Side-chain swaps in a minibinder against a bacterial DUF6916 protein

The site on this bacterial DUF6916 domain-containing protein mixes nonpolar side chains with charged groups and exposed backbone, spread over strands and loops. A helical binder has to cover the greasy parts without stranding polar groups that would otherwise be satisfied by water.

Target sequence: MQFFRLDHFAGHLNETFRVEIDQMSTPFVLVEARPLPYQPVAGMVREPFSLLFRHESAVLFPQRTYTMRHDGVGEFGIFLVPIARDRDGFIYQALFN

Starting binder, 84 residues: MTFEELIEYLEERGLDEVFEVLIKVYKSAAKVKKEFPDDEQSKLMIKQAVNYMRNYLRIMAENTKSEKQLEAIKKFLEALKELE

Modelled complex:
């Protein structure tokens, strides 16, 4: 119950999540939510999955744990890693085991 | 070896799903390096991605007894040097 599952996020594809950065509410759009076929750490958390969020900015936010909020999911800590870029911004990945 | 050769190596050994996260991150970082070669924020992203992948590979190595996976991890670590 204290951990998230893929179905907590899958219904919110293309919705805006808010990330607190320097006391500002910054928009991150959920652009992918999918299961992962393999997890490198042996653990009892089942159904690993990944999320991709897009933030439209030329400024990179470093990989770290951020506070994220969404009305349908709640408020939670999430470790985001910038893994991709397009012309308008960066794509951040979160892995859940 | 080149990244394309690494992918073929992994696919031939049935390891492409095991390395899926790493392949995706590497591909994306390589694309960013090619498309945004002079952008300082993109260079920082690539550096962070390499550190992320190196740590991911270290964790994989600590959690497997498969000689096949261990050899693939070594090859992936060598390929990371091409992004640096």
């Amino acid at each position: 119950m204290q951990f998230f599952r893929l179905d907590h996020f899958a219904g919110h594809l293309n919705e805006t999540f808010r990330v607190e950065i320097d006391q500002m509410s910054t928009p991150f759009v959920l652009v992918e939510a999918r299961p992962l076929p393999y997890q490198p750490v042996a653990g009892m958390v089942r159904e690993p999955f990944s999320l991709l969020f897009r933030h439209e900015s030329a400024v990179l936010f470093p990989q770290r744990t951020y506070t994220m909020r969404h009305d349908g999911v709640g408020e939670f800590g999430i470790f985001l890693v910038p893994i991709a870029r397009d012309r308008d911004g960066f794509i951040y990945q979160a892995l859940f085991n | 070896m080149t990244f394309e050769e690494l992918i073929e190596y992994l696919e031939e050994r049935g390891l492409d799903e095991v390395f899926e996260v790493l392949i995706k991150v590497y591909k994306s970082a390589a694309k960013v390096k090619k498309e945004f070669p002079d952008d300082e924020q993109s260079k920082l992203m690539i550096k962070q991605a390499v550190n992320y992948m190196r740590n991911y590979l270290r964790i994989m190595a600590e959690n497997t007894k498969s000689e096949k996976q261990l050899e693939a991890i070594k090859k992936f670590l060598e390929a990371l040097k091409e992004l640096e």

All structures and binding changes described here are computational predictions, not experimental observations. Each candidate is compared with the parent, the best design up to that point. Swapped residues always belong to the binder, which meets the target mainly through its second and third helices and the loop between them.

The first candidate is E20→M/V21→H. In helix 2, E20 forms a salt bridge with target R34 and rests on P37, while V21 contacts target L36. The calculation strongly disfavors the pair and yields no reliable bound structure. Placing a polar ring against leucine may be costly, but the two swaps cannot be separated.

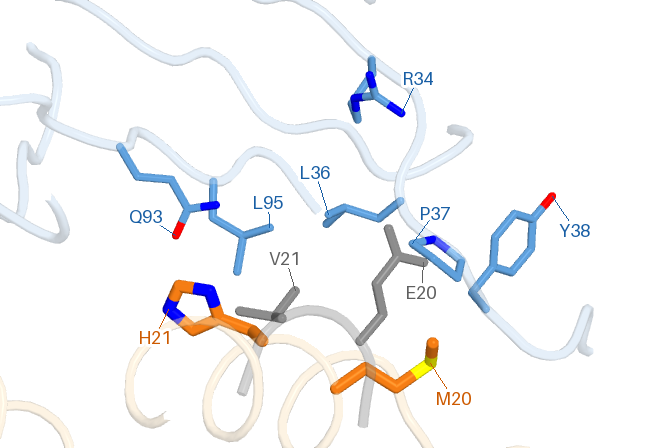
E20→M/V21→H near target R34, L36 and P37, with old side chains in gray, new ones in orange and target residues in blue. These views use one predicted model apiece and draw its polar contacts as dashes; some don't hold up in repeat predictions, and the text doesn't count them.

Further along helix 2, S28→D/V32→I replaces a serine that hydrogen-bonds to the backbone of target I83 and touches A84, and a valine lying against target A84 and R85. This candidate is heavily disfavored, and its placement is uncertain. A carboxylate may be poorly suited to the nonpolar surface there, though the larger isoleucine could also contribute.

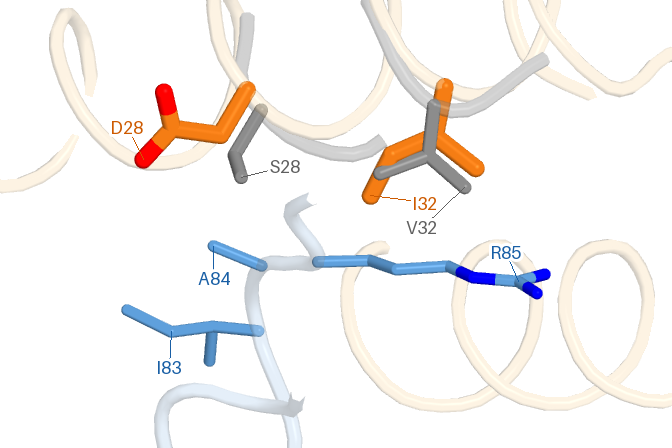
S28→D/V32→I beside target I83, A84 and R85.

Q41→F alters a helix 3 glutamine that hydrogen-bonds to the backbone of target L60 and lies against L60 and F90. It is disfavored by a wide margin, with no dependable binding geometry. Phenylalanine offers no hydrogen-bonding group, which suggests that nonpolar contact alone is insufficient here.

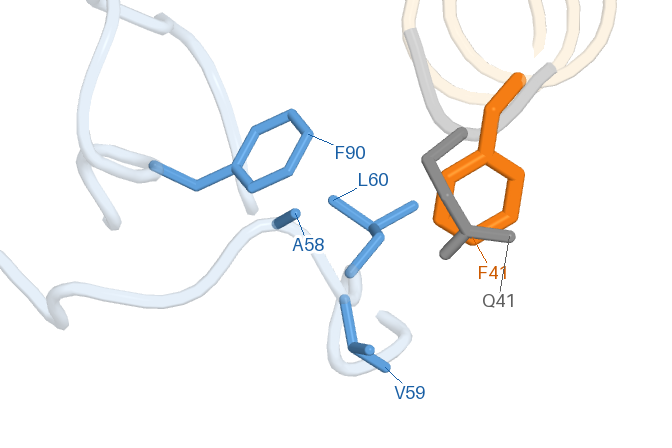
Q41→F, overlaid on the parent's pose, with target A58, V59, L60 and F90.

In D39→S/Y56→S, the loop residue D39 starts out in a salt bridge with target R85, and Y56 of helix 3 rests on target P40. The calculation strongly disfavors the result and cannot place it with confidence. A charge pair and an aromatic surface disappear together, and either loss could matter.

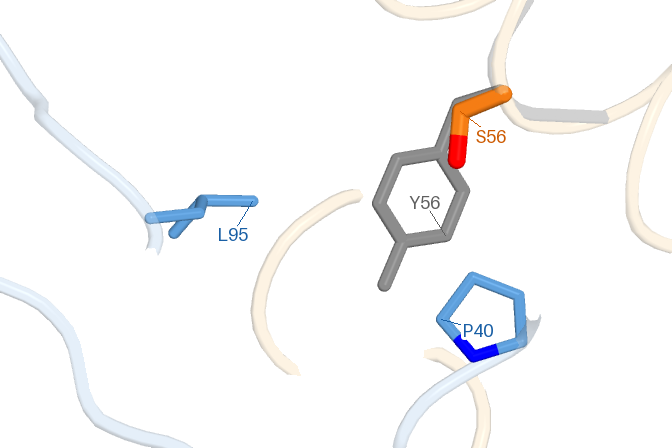
Y56→S, overlaid on the parent's pose, with target P40 and L95.

E20→G/M45→Q changes the partner of target R34 along with a helix 3 methionine that contacts target L60, P82, I83, A84 and F90. The combination is sharply disfavored, leaving no trustworthy complex. Glutamine would bring an amide into a largely nonpolar patch, and glycine tends to weaken helices, so both are plausible causes.

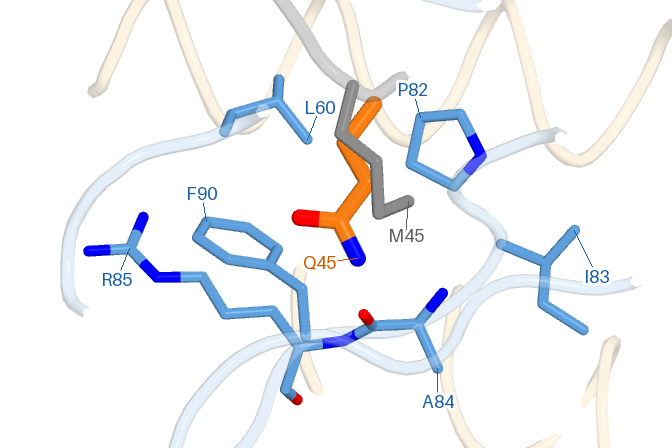
M45→Q among target L60, P82, I83, A84 and F90.

S28→M/Q41→M puts methionine in place of two residues that hydrogen-bond to the target backbone, at I83 and L60 respectively. Again the calculation is strongly unfavorable and the binding mode unresolved. This agrees with a need for a polar group at binder position 41, although the swap at 28 confounds the comparison.

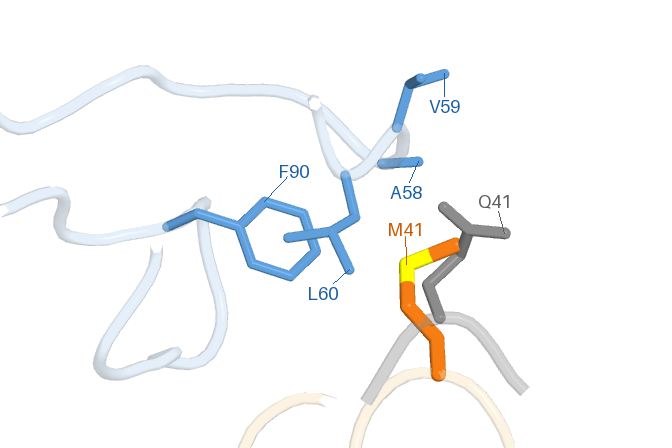
Q41→M near target A58, V59, L60 and F90.

The next candidate, V18→R/Q41→W, changes a helix 2 valine touching target Y38 and the glutamine bonded to target L60. It is heavily disfavored, and no convincing complex emerges. Tryptophan probably cannot reproduce the hydrogen-bond geometry of glutamine, while arginine adds a charge at a nonpolar contact.

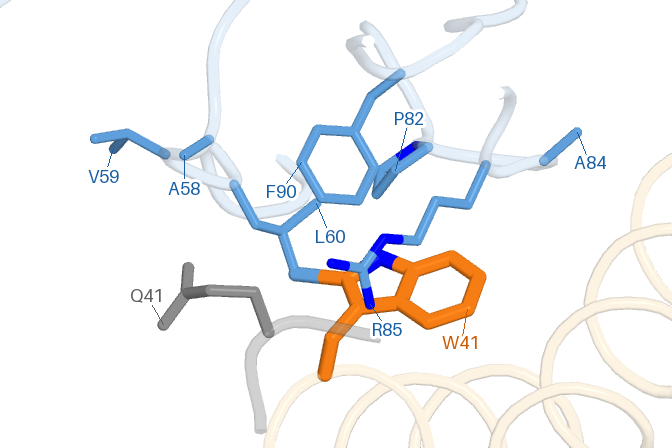
Q41→W with target L60, F90 and neighboring residues.

M45→Y changes only the methionine that spans target L60, P82, I83, A84 and F90. The calculation disfavors it by a large margin and finds no reliable arrangement. A flexible, nonpolar chain likely follows this uneven surface better than a rigid ring tipped with a hydroxyl.

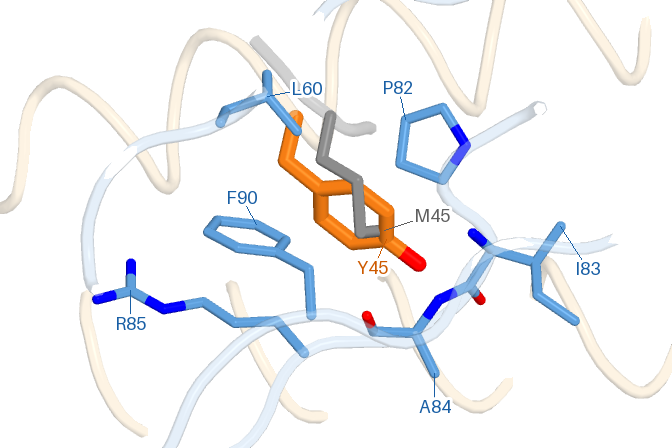
M45→Y among target L60, P82, I83, A84 and F90.

D39→N converts the carboxylate paired with target R85 into an amide. This swap is strongly disfavored, with the binder's position left uncertain. Because size and shape hardly change, the lost negative charge is the likeliest explanation, and it would also account for the result with serine.

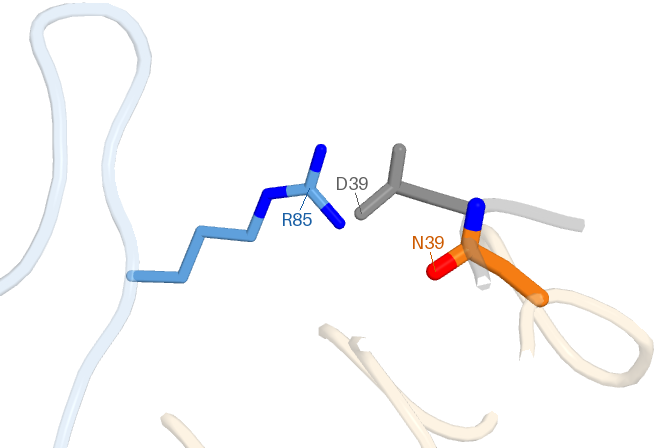
D39→N beside target R85.

V25→R/I59→L involves a helix 2 valine set against target I83 and a helix 3 isoleucine that only grazes target P40 and V41. The pair is sharply disfavored and gives no credible bound structure. A long, charged side chain at a small nonpolar contact is the more obvious suspect, but it is not tested alone.

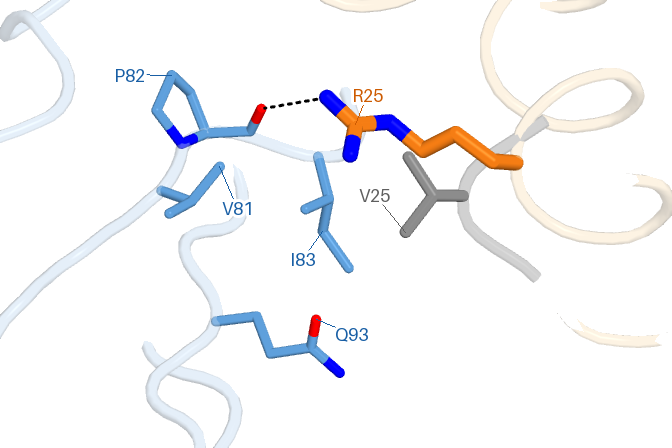
V25→R near target V81, P82, I83 and Q93.

F36→Y/I59→S changes the loop phenylalanine lying on target R85, together with the same peripheral isoleucine. The calculation favors this candidate, and it becomes the parent. Y36 keeps the contact with R85 and adds a hydrogen bond to the backbone of target R87, while S59 has no persistent partner. The added hydroxyl plausibly anchors the loop, though the benefit belongs to the pair.

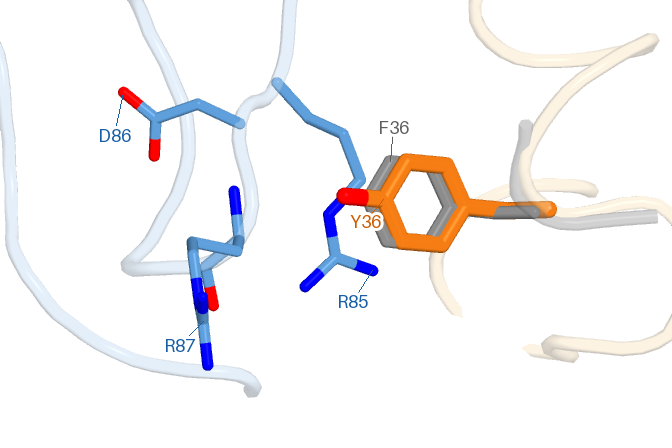
F36→Y with target R85, D86 and R87.

On this parent, E20→I/D39→P replaces the acidic partners of target R34 and R85. It is strongly disfavored, and the complex is poorly defined. The loss of charge at binder position 39 could suffice, and proline may also distort the loop.

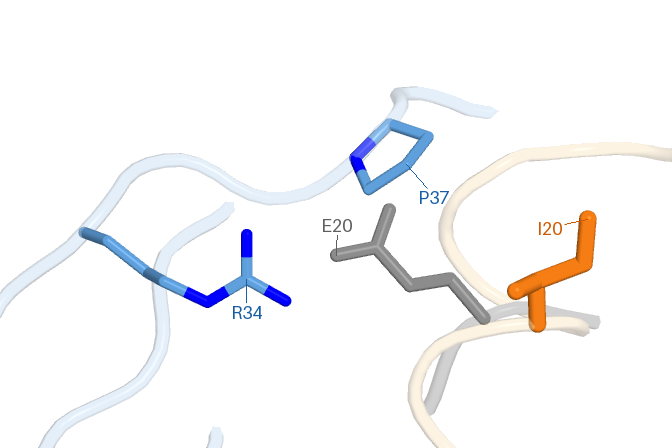
E20→I, overlaid on the parent's pose, with target R34 and P37.

Y52→H alters a helix 3 tyrosine that lies on target V81 and hydrogen-bonds to Q93. The swap is favored by the calculation and is carried forward. H52 retains both interactions and also contacts target L95. Elsewhere, binder Q41 gains a hydrogen bond to the backbone of target A58, Q48 meets target P82 and A49 meets target I83, while E20 leaves target P37 and Q41 leaves target F90. The smaller ring may let helix 3 settle more closely on the strands.

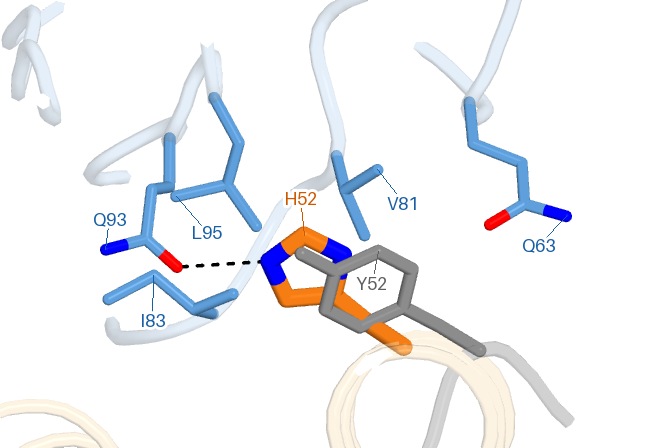
Y52→H with target V81, Q93 and L95.

A49→E replaces the helix 3 alanine that now sits against target I83. The calculation heavily disfavors it and produces no dependable placement. Glutamate probably crowds this contact and buries a charge against a hydrocarbon side chain.

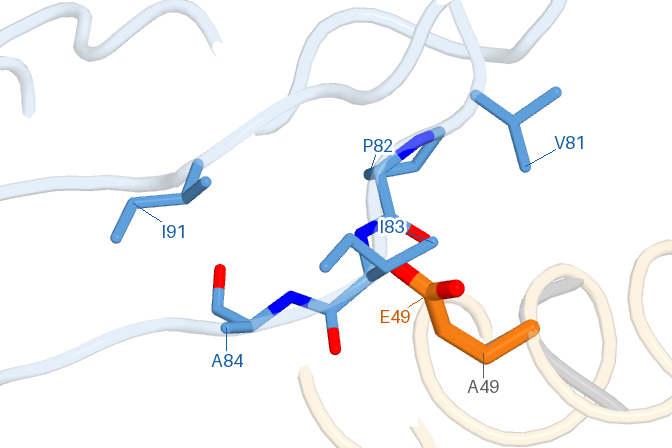
A49→E, overlaid on the parent's pose, with target V81, P82, I83 and A84.

V21→E/Y56→W changes the valine on target L36 and the tyrosine that, in the current parent, rests on target L95. This pair is favored and becomes the new parent. W56 spreads across target L36, Q93 and L95. E21 still touches L36 but lies near the like-charged target E32, and binder E20 loses its salt bridge to target R34. The broader indole surface may outweigh these electrostatic costs, although neither swap is isolated.

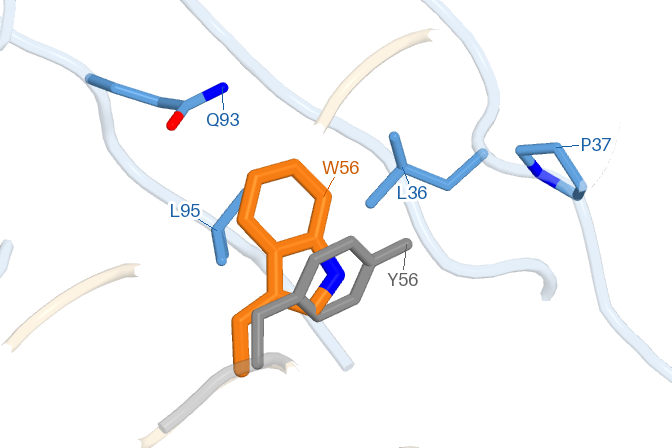
Y56→W with target L36, P37, Q93 and L95.

S59→A/T64→I alters two residues that barely reach the target, S59 near target N97 and the loop residue T64 near target Q39. The calculation is essentially indifferent, so the parent is retained. A59 makes no lasting contact and I64 only brushes Q39, consistent with both lying at the fringe of the interface.

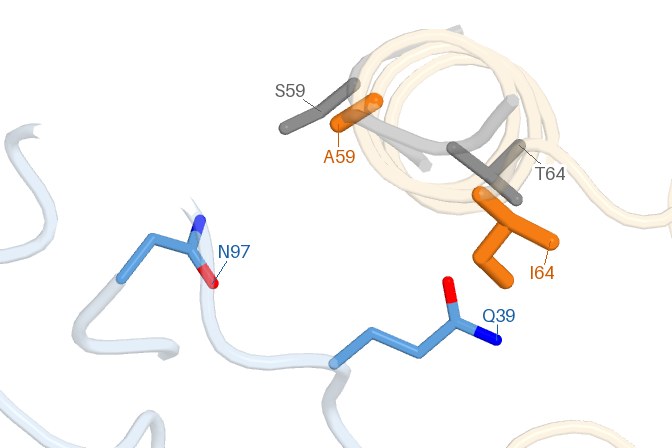
S59→A/T64→I near target Q39 and N97.

S28→F/A29→V replaces the serine bonded to the backbone of target I83 and an adjacent alanine that scarcely touches I83. The calculation favors the pair, and both swaps are kept. F28 gives up the hydrogen bond and covers target I83 and A84, while V29 remains marginal. Binder K24 gains a salt bridge with target E32 and V32 regains target A84, but Q48 loses target P82. Aromatic packing appears to repay the lost bond, though valine may contribute. The earlier methionine at 28 was paired with a swap at 41, so it does not argue against a nonpolar residue here.

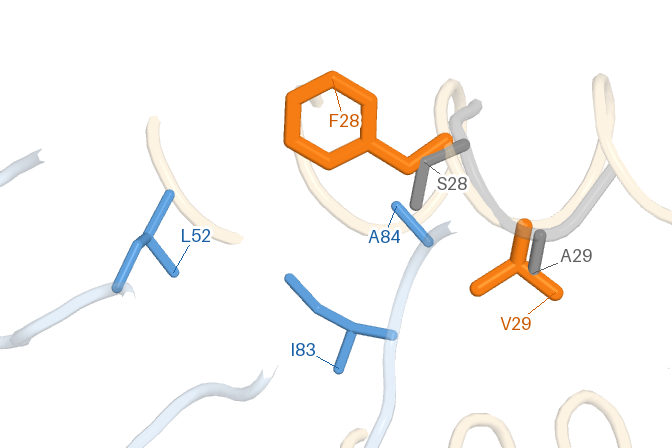
S28→F/A29→V with target L52, I83 and A84.

This candidate is the best design overall. It carries V21→E/S28→F/A29→V/F36→Y/Y52→H/Y56→W/I59→S, is strongly favored over the starting binder and has a confidently predicted interface.

Final binder: MTFEELIEYLEERGLDEVFEELIKVYKFVAKVKKEYPDDEQSKLMIKQAVNHMRNWLRSMAENTKSEKQLEAIKKFLEALKELE

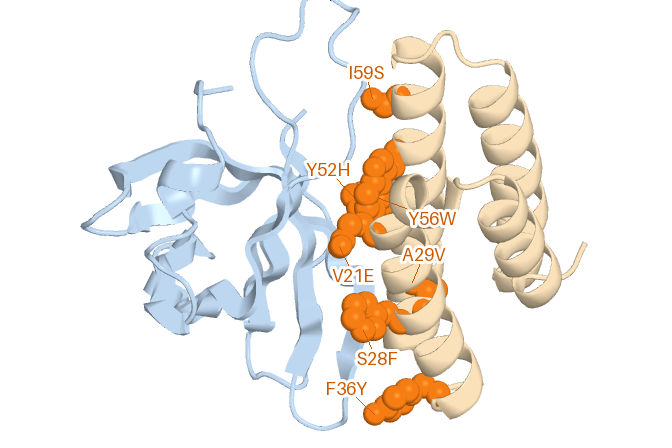
The final complex, with the target in pale blue, the binder in pale orange and side chains that differ from the start as orange spheres.

The predictions favor a binder that covers the target's nonpolar patch around L60, P82, I83, A84 and F90 with a flexible methionine at 45, supported by small nonpolar residues at 25, 32 and 49. Polar anchors border this patch: a negative charge at binder position 39 for target R85, and glutamine at 41 for the backbone of target A58 and L60. A compact, hydrogen-bonding ring at 52 suits target V81, Q93 and L95. With evidence only from paired swaps, the predictions also favor phenylalanine at 28 over target I83 and A84, tyrosine at 36 reaching the target R87 backbone, and tryptophan at 56 across target L36 and L95. Binder positions 59 and 64 appear to contribute little, and the salt bridge from 20 to target R34 seems dispensable. The changes to avoid are neutralizing 39, replacing the amide at 41 with a hydrophobic group, putting tyrosine at 45 and introducing charge against target I83.